Scientist: The target is a bacterial GIY-YIG domain-containing protein: MYFVYVLLSLKDKKFYIGFTYNVEKRLEQHNNGESKSTRPRRPFELVYYEGFKYKGDAINQELFYKSSQGRRMLKSRLKTVIERDKSTRGAGVANRNRL

The starting design is a 90-residue minibinder: QNSSDLLTPLEIDDLGNIAVEYGGLPNDKAAKFLMNPFGFFSDEEIISMFKKAYKPVKKMLKKAKKKDEKEELKSIKEYLEEMIEKLEAQ

A model of the two together, with the target as the first chain:
């Protein structure tokens, strides 16, 4: 099984979207600083993932979520995550759409 | 190819994401890169993809005002420099 996953950076409150065959291991790698590109954004929380039988389908879905249309659909799907972040930060709505 | 020994699966994922987000890599090429970069592209093509991502990252770093954004962009910039140097050295 191959997975598209969505992390929330608890530091910048923006999403990270990636692909993996092991979501638990990949989250651990990000939080341990093993990904140089995400190291300064730690810690991360897993907020969503999807499973695919074939690698190509997971990669194509990851790329869709990185498009403007895909980002809008993902935000609609994760309304509770966004509203929880808004509640803890008062009235302001911050940069939700980093990826 | 000896070049395939230079990138781990985690590095391939990270660099693919950077190339898409900052380099403007088309979806068909991004899919090929994430699946098997050295099977689909020459070293020169991969270097070109990273250099295309490097330019906007540098520009964004100059404009960044928040400490967290600066740290992230600097990390990405230095990583791209390392990977380009690695591939160019053969």
């Amino acid at each position: 099984m191959y997975f598209v996953y969505v992390l929330l950076s608890l530091k910048d409150k923006k999403f990270y979207i990636g692909f993996t065959y092991n979501v638990e291991k990949r989250l651990e790698q990000h939080n341990n600083g093993e990904s140089k590109s995400t190291r300064p954004r730690r810690p991360f929380e897993l907020v969503y993932y999807e499973g695919f039988k074939y690698k190509g389908d997971a990669i194509n879905q990851e790329l869709f979520y990185k498009s403007s249309q895909g980002r809008r659909m993902l935000k609609s799907r994760l309304k509770t995550v966004i509203e929880r972040d808004k509640s803890t930060r008062g009235a302001g709505v911050a940069n939700r759409n980093r990826l | 190819q000896n070049s395939s020994d230079l990138l781990t699966p985690l590095e391939i994922d990270d660099l693919g994401n950077i190339a898409v987000e900052y380099g403007g890599l088309p979806n068909d090429k991004a899919a090929k890169f994430l699946m098997n970069p050295f099977g689909f592209f020459s070293d020169e093509e991969i270097i070109s993809m990273f250099k295309k991502a490097y330019k906007p990252v540098k520009k964004m770093l100059k404009k960044a005002k928040k400490k967290d954004e600066k740290e992230e962009l600097k990390s990405i910039k230095e990583y791209l420099e390392e990977m380009i140097e690695k591939l160019e050295a053969q």

Where do they meet?

Colleague: The binder's first helix lies by target Tyr16, Arg26 and Ser35, its second by Ile59 and Leu63, and its fourth by Lys11, Lys36, Pro40 and Arg41. All structures and binding effects here are computed, not measured.

Scientist: The first trial combines D13K, L34Y and E72F. Binder Asp13 pairs with target Arg26, Leu34 packs against target Ile59, and Glu72 against target Arg41. Would this variant improve on the start?

Colleague: No, a large predicted setback, with no reliable pose. Lysine may repel the target's Arg26, but no replacement is tested separately here.

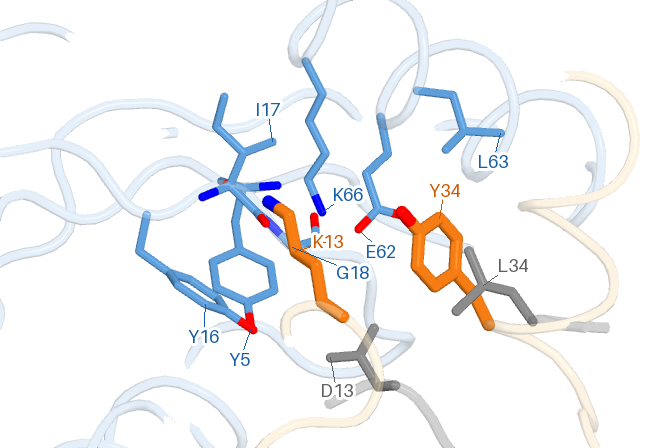
D13K and L34Y are overlaid on the earlier pose near target Tyr5, Glu62 and Leu63, with old side chains gray, new ones orange and target residues blue. In every panel, a dashed line is a polar contact in that particular model; only those that persist from model to model count as bonds in the text.

Scientist: Does L34I alone, at that contact with target Ile59, improve affinity?

Colleague: No, predicted affinity drops sharply and the placement becomes uncertain. Isoleucine is equally greasy but branches nearer the backbone, so shape probably matters.

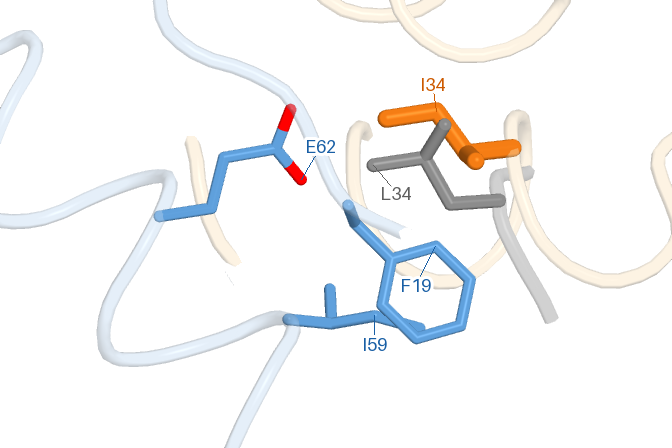
L34I is overlaid on the earlier pose by target Phe19, Ile59 and Glu62.

Scientist: Take E21D, E71I and E72L. Binder Glu21 has no steady contact, Glu71 pairs with target Lys11, and Glu72 meets target Arg41. Is binding raised, lowered or preserved?

Colleague: Greatly lowered in the prediction, without a dependable pose. Two greasy side chains may suit this charged patch poorly.

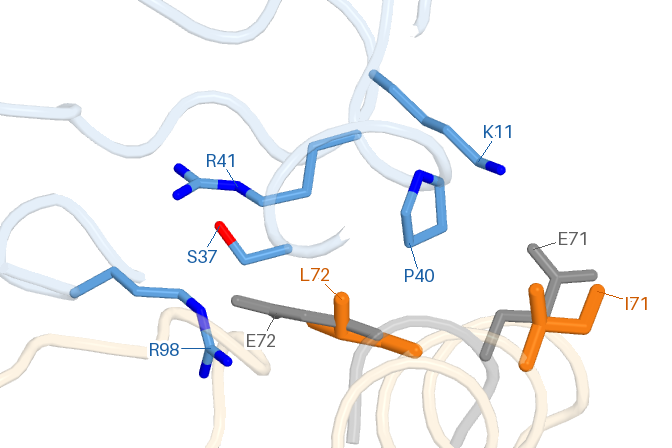
E72L and E71I are overlaid on the earlier pose near target Lys11, Pro40 and Arg41.

Scientist: Is binding gained or reduced with E21K, L34F and E71Q, replacing that free glutamate and the contacts with target Ile59 and Lys11?

Colleague: Much reduced, as modelled, and no pose is convincing. The ring may fit worse than leucine, though the charge changes could also contribute.

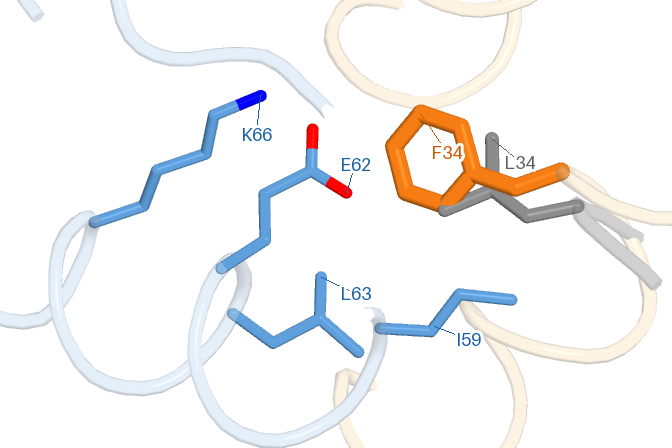
L34F is overlaid on the earlier pose by target Ile59, Leu63 and Lys66.

Scientist: Binder Asp14 hydrogen-bonds to target Ser35. Would D14L be an improvement?

Colleague: No, a major predicted setback, leaving the pose unresolved. A bulkier, nonpolar side chain probably sits badly in these polar surroundings.

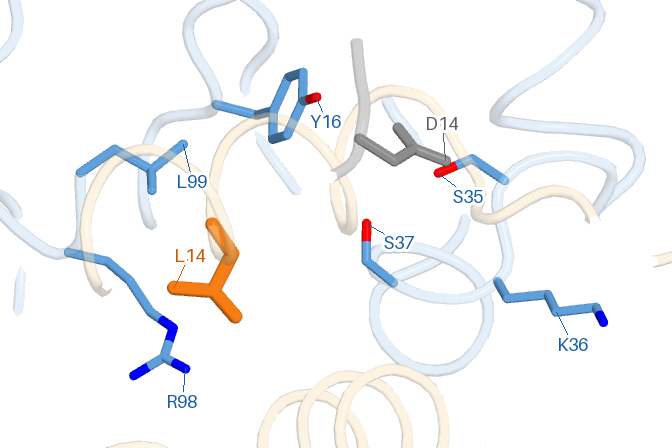
D14L is overlaid on the earlier pose near target Tyr16, Ser35 and Ser37.

Scientist: Binder Asn17 hydrogen-bonds to target Tyr16 and Lys66, while Met60 has no lasting contact. Do N17E and M60E improve affinity?

Colleague: Yes, predicted affinity improves greatly, making this the running best. Glu17 forms a salt bridge with target Lys66, though it nears the like-charged Glu62 there. Binder Asp14 gains a bond to the target's Lys36 backbone, and Glu60 stays off the interface. This trial cannot divide the credit.

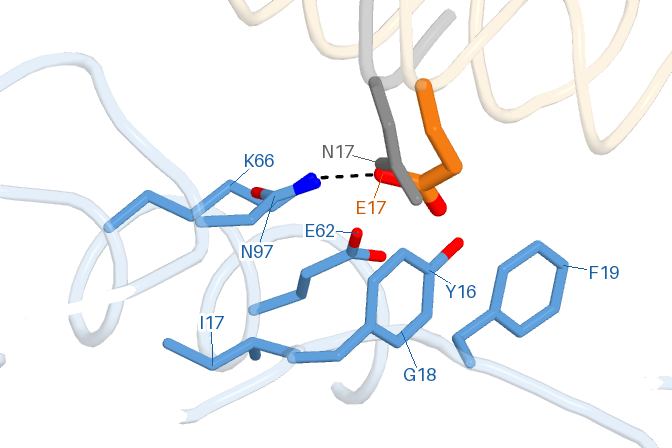
N17E is shown with target Tyr16, Glu62 and Lys66.

Scientist: Binder Ala31 grazes target Ile59, Asn60 and Leu63. Does A31V raise, lower or preserve binding?

Colleague: It roughly preserves predicted binding, so alanine stays. Valine packs against target Ile59 and binder Leu34 reaches target Phe19, apparently without net benefit.

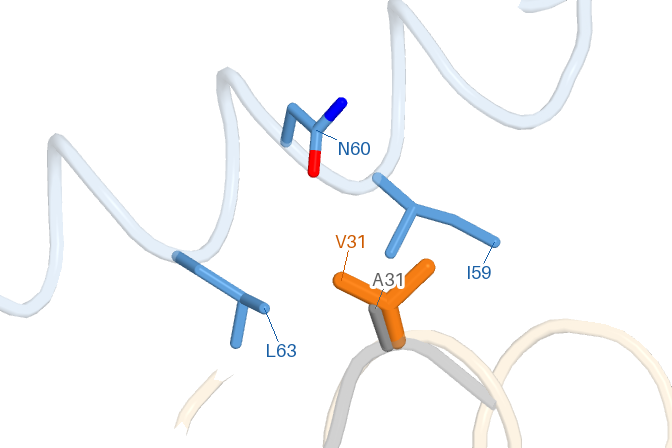
A31V is shown with target Ile59, Asn60 and Leu63.

Scientist: Binder Leu10 rests on target Gln29 and Glu34, Glu17 pairs with target Lys66, and Glu21 is free. Is binding gained or reduced with L10F, E17D and E21P?

Colleague: Heavily reduced by the prediction, with no trustworthy pose. Proline could disrupt the first helix, though either other replacement might contribute.

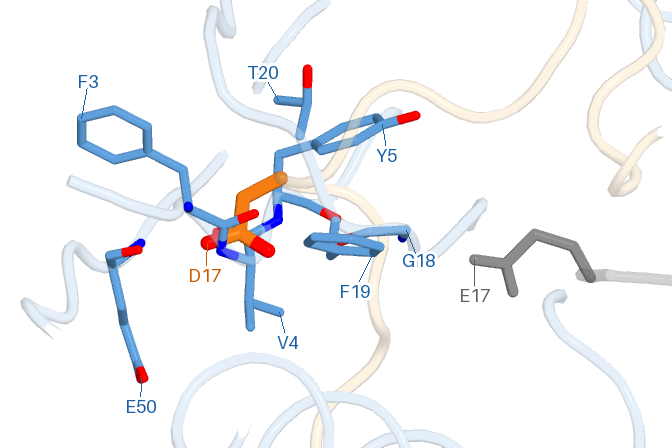
E17D is overlaid on the earlier pose near target Tyr5, Gly18 and Phe19.

Scientist: Binder Glu71 pairs with target Lys11, and Glu72 meets target Arg41 and pairs with Arg98. Would E71D with E72Q beat the running best?

Colleague: No, a large computed setback. Asp71 only brushes target Pro40, Gln72 keeps the packing on target Arg41, and the binder shifts. Both salt bridges disappear, which may contribute.

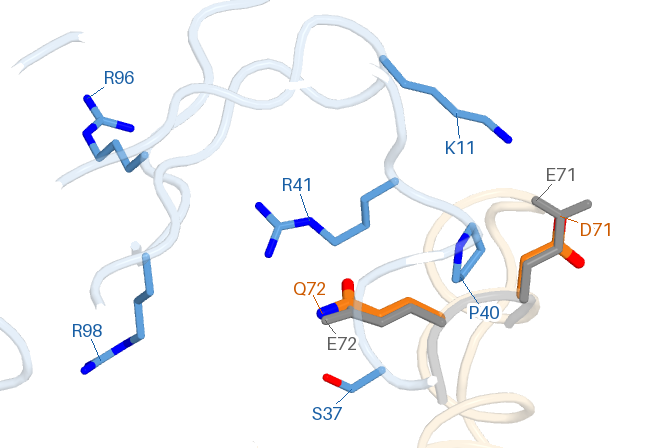
E72Q and E71D are shown with target Lys11, Arg41 and Arg98.

Scientist: E17N restores asparagine where the binder's glutamate pairs with target Lys66, near Glu62. Does affinity improve?

Colleague: Yes, predicted affinity improves, and this becomes the running best. Asn17 hydrogen-bonds to target Tyr16, Lys66 and the Ile17 backbone; its neutral amide probably also avoids repelling target Glu62. Only M60E now differs from the start, so it accounts for the gain so far, although contacts don't explain how.

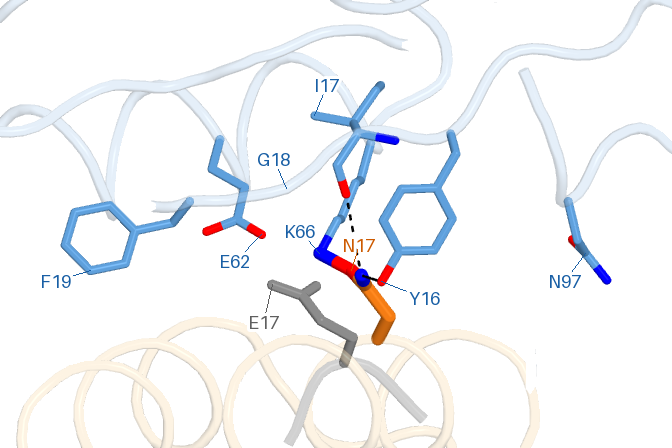
E17N is shown with target Tyr16, Ile17, Glu62 and Lys66.

Scientist: Binder Glu21 skims target Asn97, and Ala31 skims target Ile59, Asn60 and Leu63. Do E21S and A31G raise, lower or preserve binding?

Colleague: They lower predicted binding steeply, and no firm pose emerges. Such faint contacts explain little, but both replacements could loosen their helices.

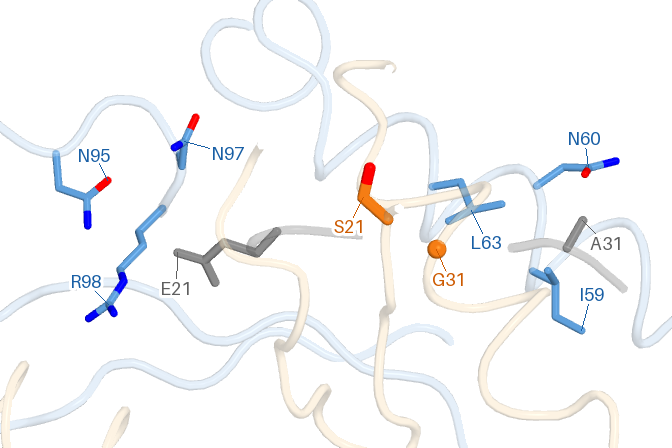
E21S and A31G are overlaid on the earlier pose near target Ile59, Leu63 and Asn97.

Scientist: Binder Asp68 forms a salt bridge with target Lys11. Is binding gained or reduced with D68Q?

Colleague: Strongly reduced in the model, with the placement in doubt. Losing the charge pair may be costly in this sequence.

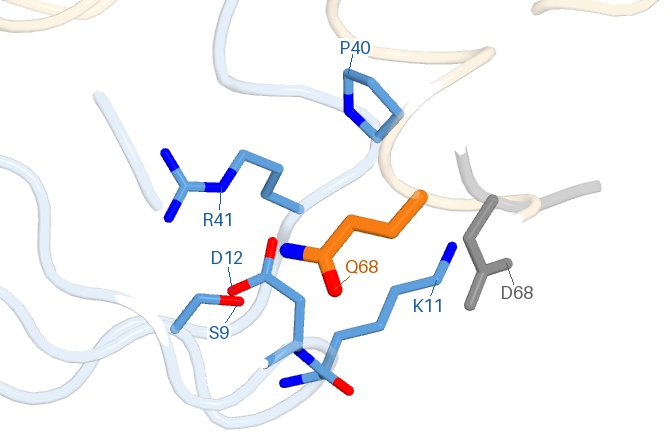
D68Q is overlaid on the earlier pose near target Lys11, Pro40 and Arg41.

Scientist: Consider P9L, M35A and S75K. Binder Pro9 brushes target Arg26, Met35 lies against target Lys55 and Ile59, and Ser75 against target Pro40. Would these improve the running best?

Colleague: No, a severe predicted setback, without a credible pose. Alanine may give up useful packing, or lysine may crowd a positively charged patch.

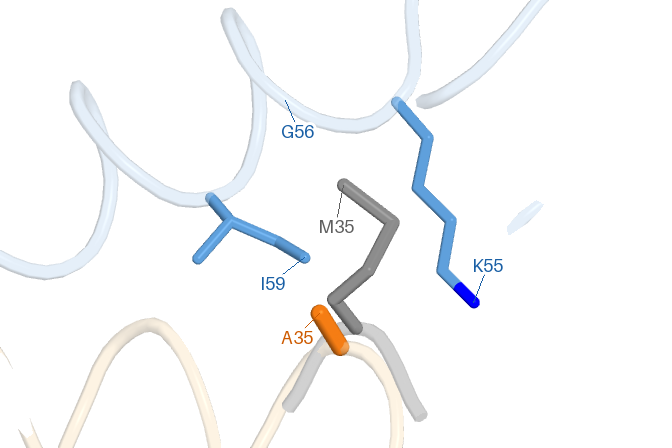
M35A is shown with target Lys55, Gly56 and Ile59.

Scientist: Binder Asp68 pairs with target Lys11, and Tyr79 covers target Lys36 and Ser37. Do D68E and Y79R improve affinity?

Colleague: No, computed affinity falls a long way. Glu68 hardly reaches target Lys11, while Arg79 keeps target Lys36 but loses Ser37. The altered reach, or arginine facing lysine, could be responsible.

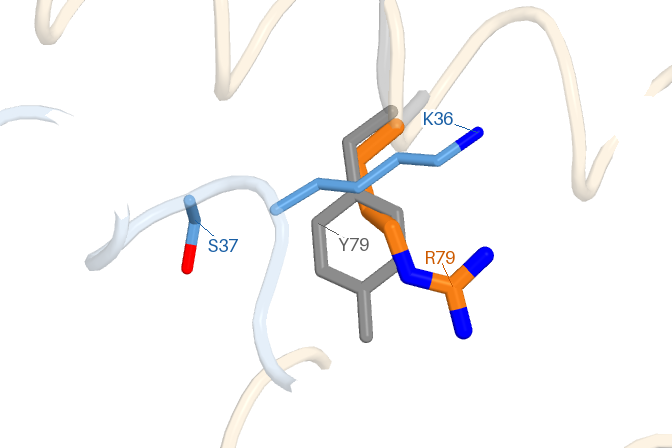
Y79R is shown with target Lys36 and Ser37.

Scientist: Binder Asp14 hydrogen-bonds to target Tyr16 and Ser35, and Asp68 and Tyr79 have the contacts just described. Do D14T, D68Q and Y79F raise, lower or preserve binding?

Colleague: They raise predicted binding, and all three enter the running best. Thr14 makes only light contact, and Phe79 still covers target Lys36 and Ser37. Gln68 packs against target Lys11 and bonds to the Pro40 backbone, while binder Glu71 loses its salt bridge. D68Q fared badly alone, so its effect evidently depends on the accompanying replacements; none earns sole credit.

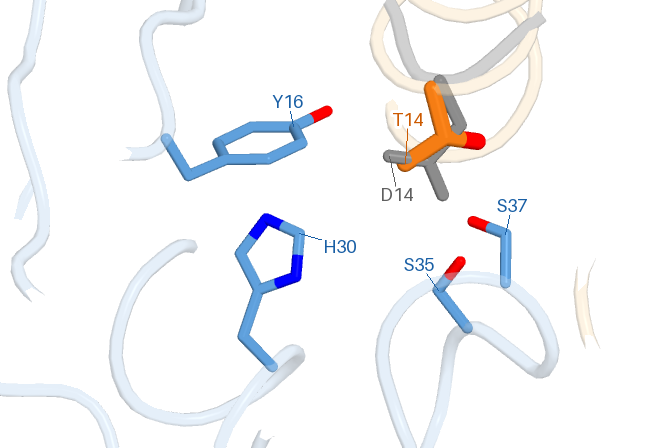
D14T is shown with target Tyr16, His30, Ser35 and Ser37.

Scientist: Binder Asn27 meets target Leu63, Leu34 packs against target Ile59 and Leu63, and Glu71 grazes target Pro40. Is binding gained or reduced with N27Y, L34D and E71A?

Colleague: Greatly reduced, by prediction. Tyr27 and Ala71 keep similar contacts. Asp34 still meets target Ile59 but loses Leu63 and approaches Glu62, so misplaced negative charge is a plausible cause.

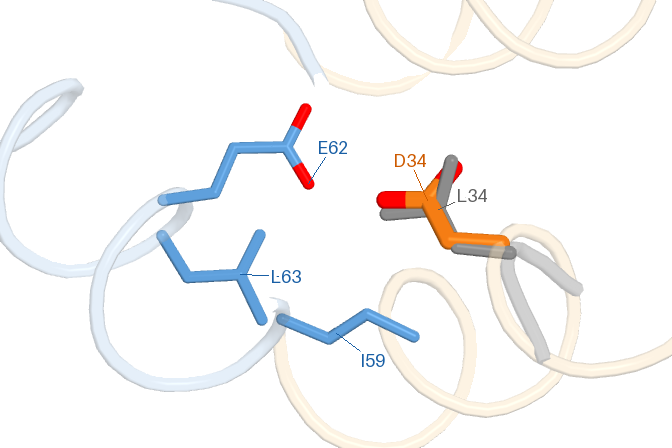
L34D is shown with target Ile59, Glu62 and Leu63.

Scientist: Which design is best overall?

Colleague: The one carrying D14T, M60E, D68Q and Y79F, predicted to bind far better than the start, with a confidently modelled interface: QNSSDLLTPLEIDTLGNIAVEYGGLPNDKAAKFLMNPFGFFSDEEIISMFKKAYKPVKKELKKAKKKQEKEELKSIKEFLEEMIEKLEAQ

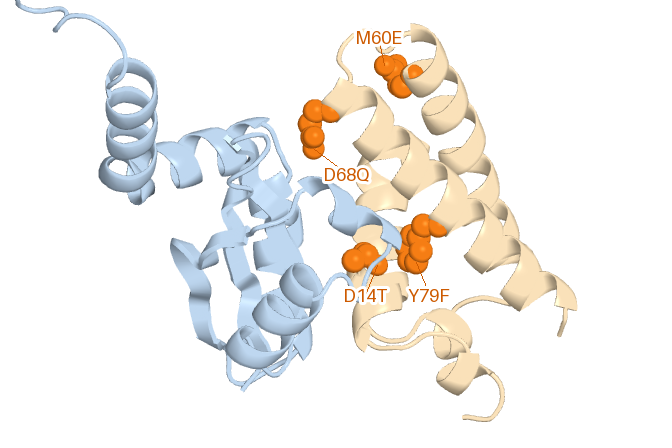
The final complex has the target pale blue, the binder pale orange, and side chains differing from the start as orange spheres.

Scientist: What does this target want from a binder?

Colleague: On the first helix, the predictions favor Leu10 against target Gln29 and Glu34, acidic Asp13 facing target Arg26, and neutral Asn17 bonding to target Tyr16 and Lys66. On the second, they favor Leu34 and Met35 over the greasy patch at target Ile59. On the fourth, they favor Glu72 by target Arg41, small Ser75 by target Pro40, and an aromatic residue at 79 over target Lys36, where binder Glu82 adds a salt bridge. Several of these preferences rest only on contacts or combined replacements.

Glu60 helps from outside the interface, while Gln68 is favored only in company with Thr14 and Phe79. The predictions argue against leucine at 14, against even isoleucine in place of Leu34, and, less certainly, against helix-weakening residues or positive charges facing the target's lysines and arginines.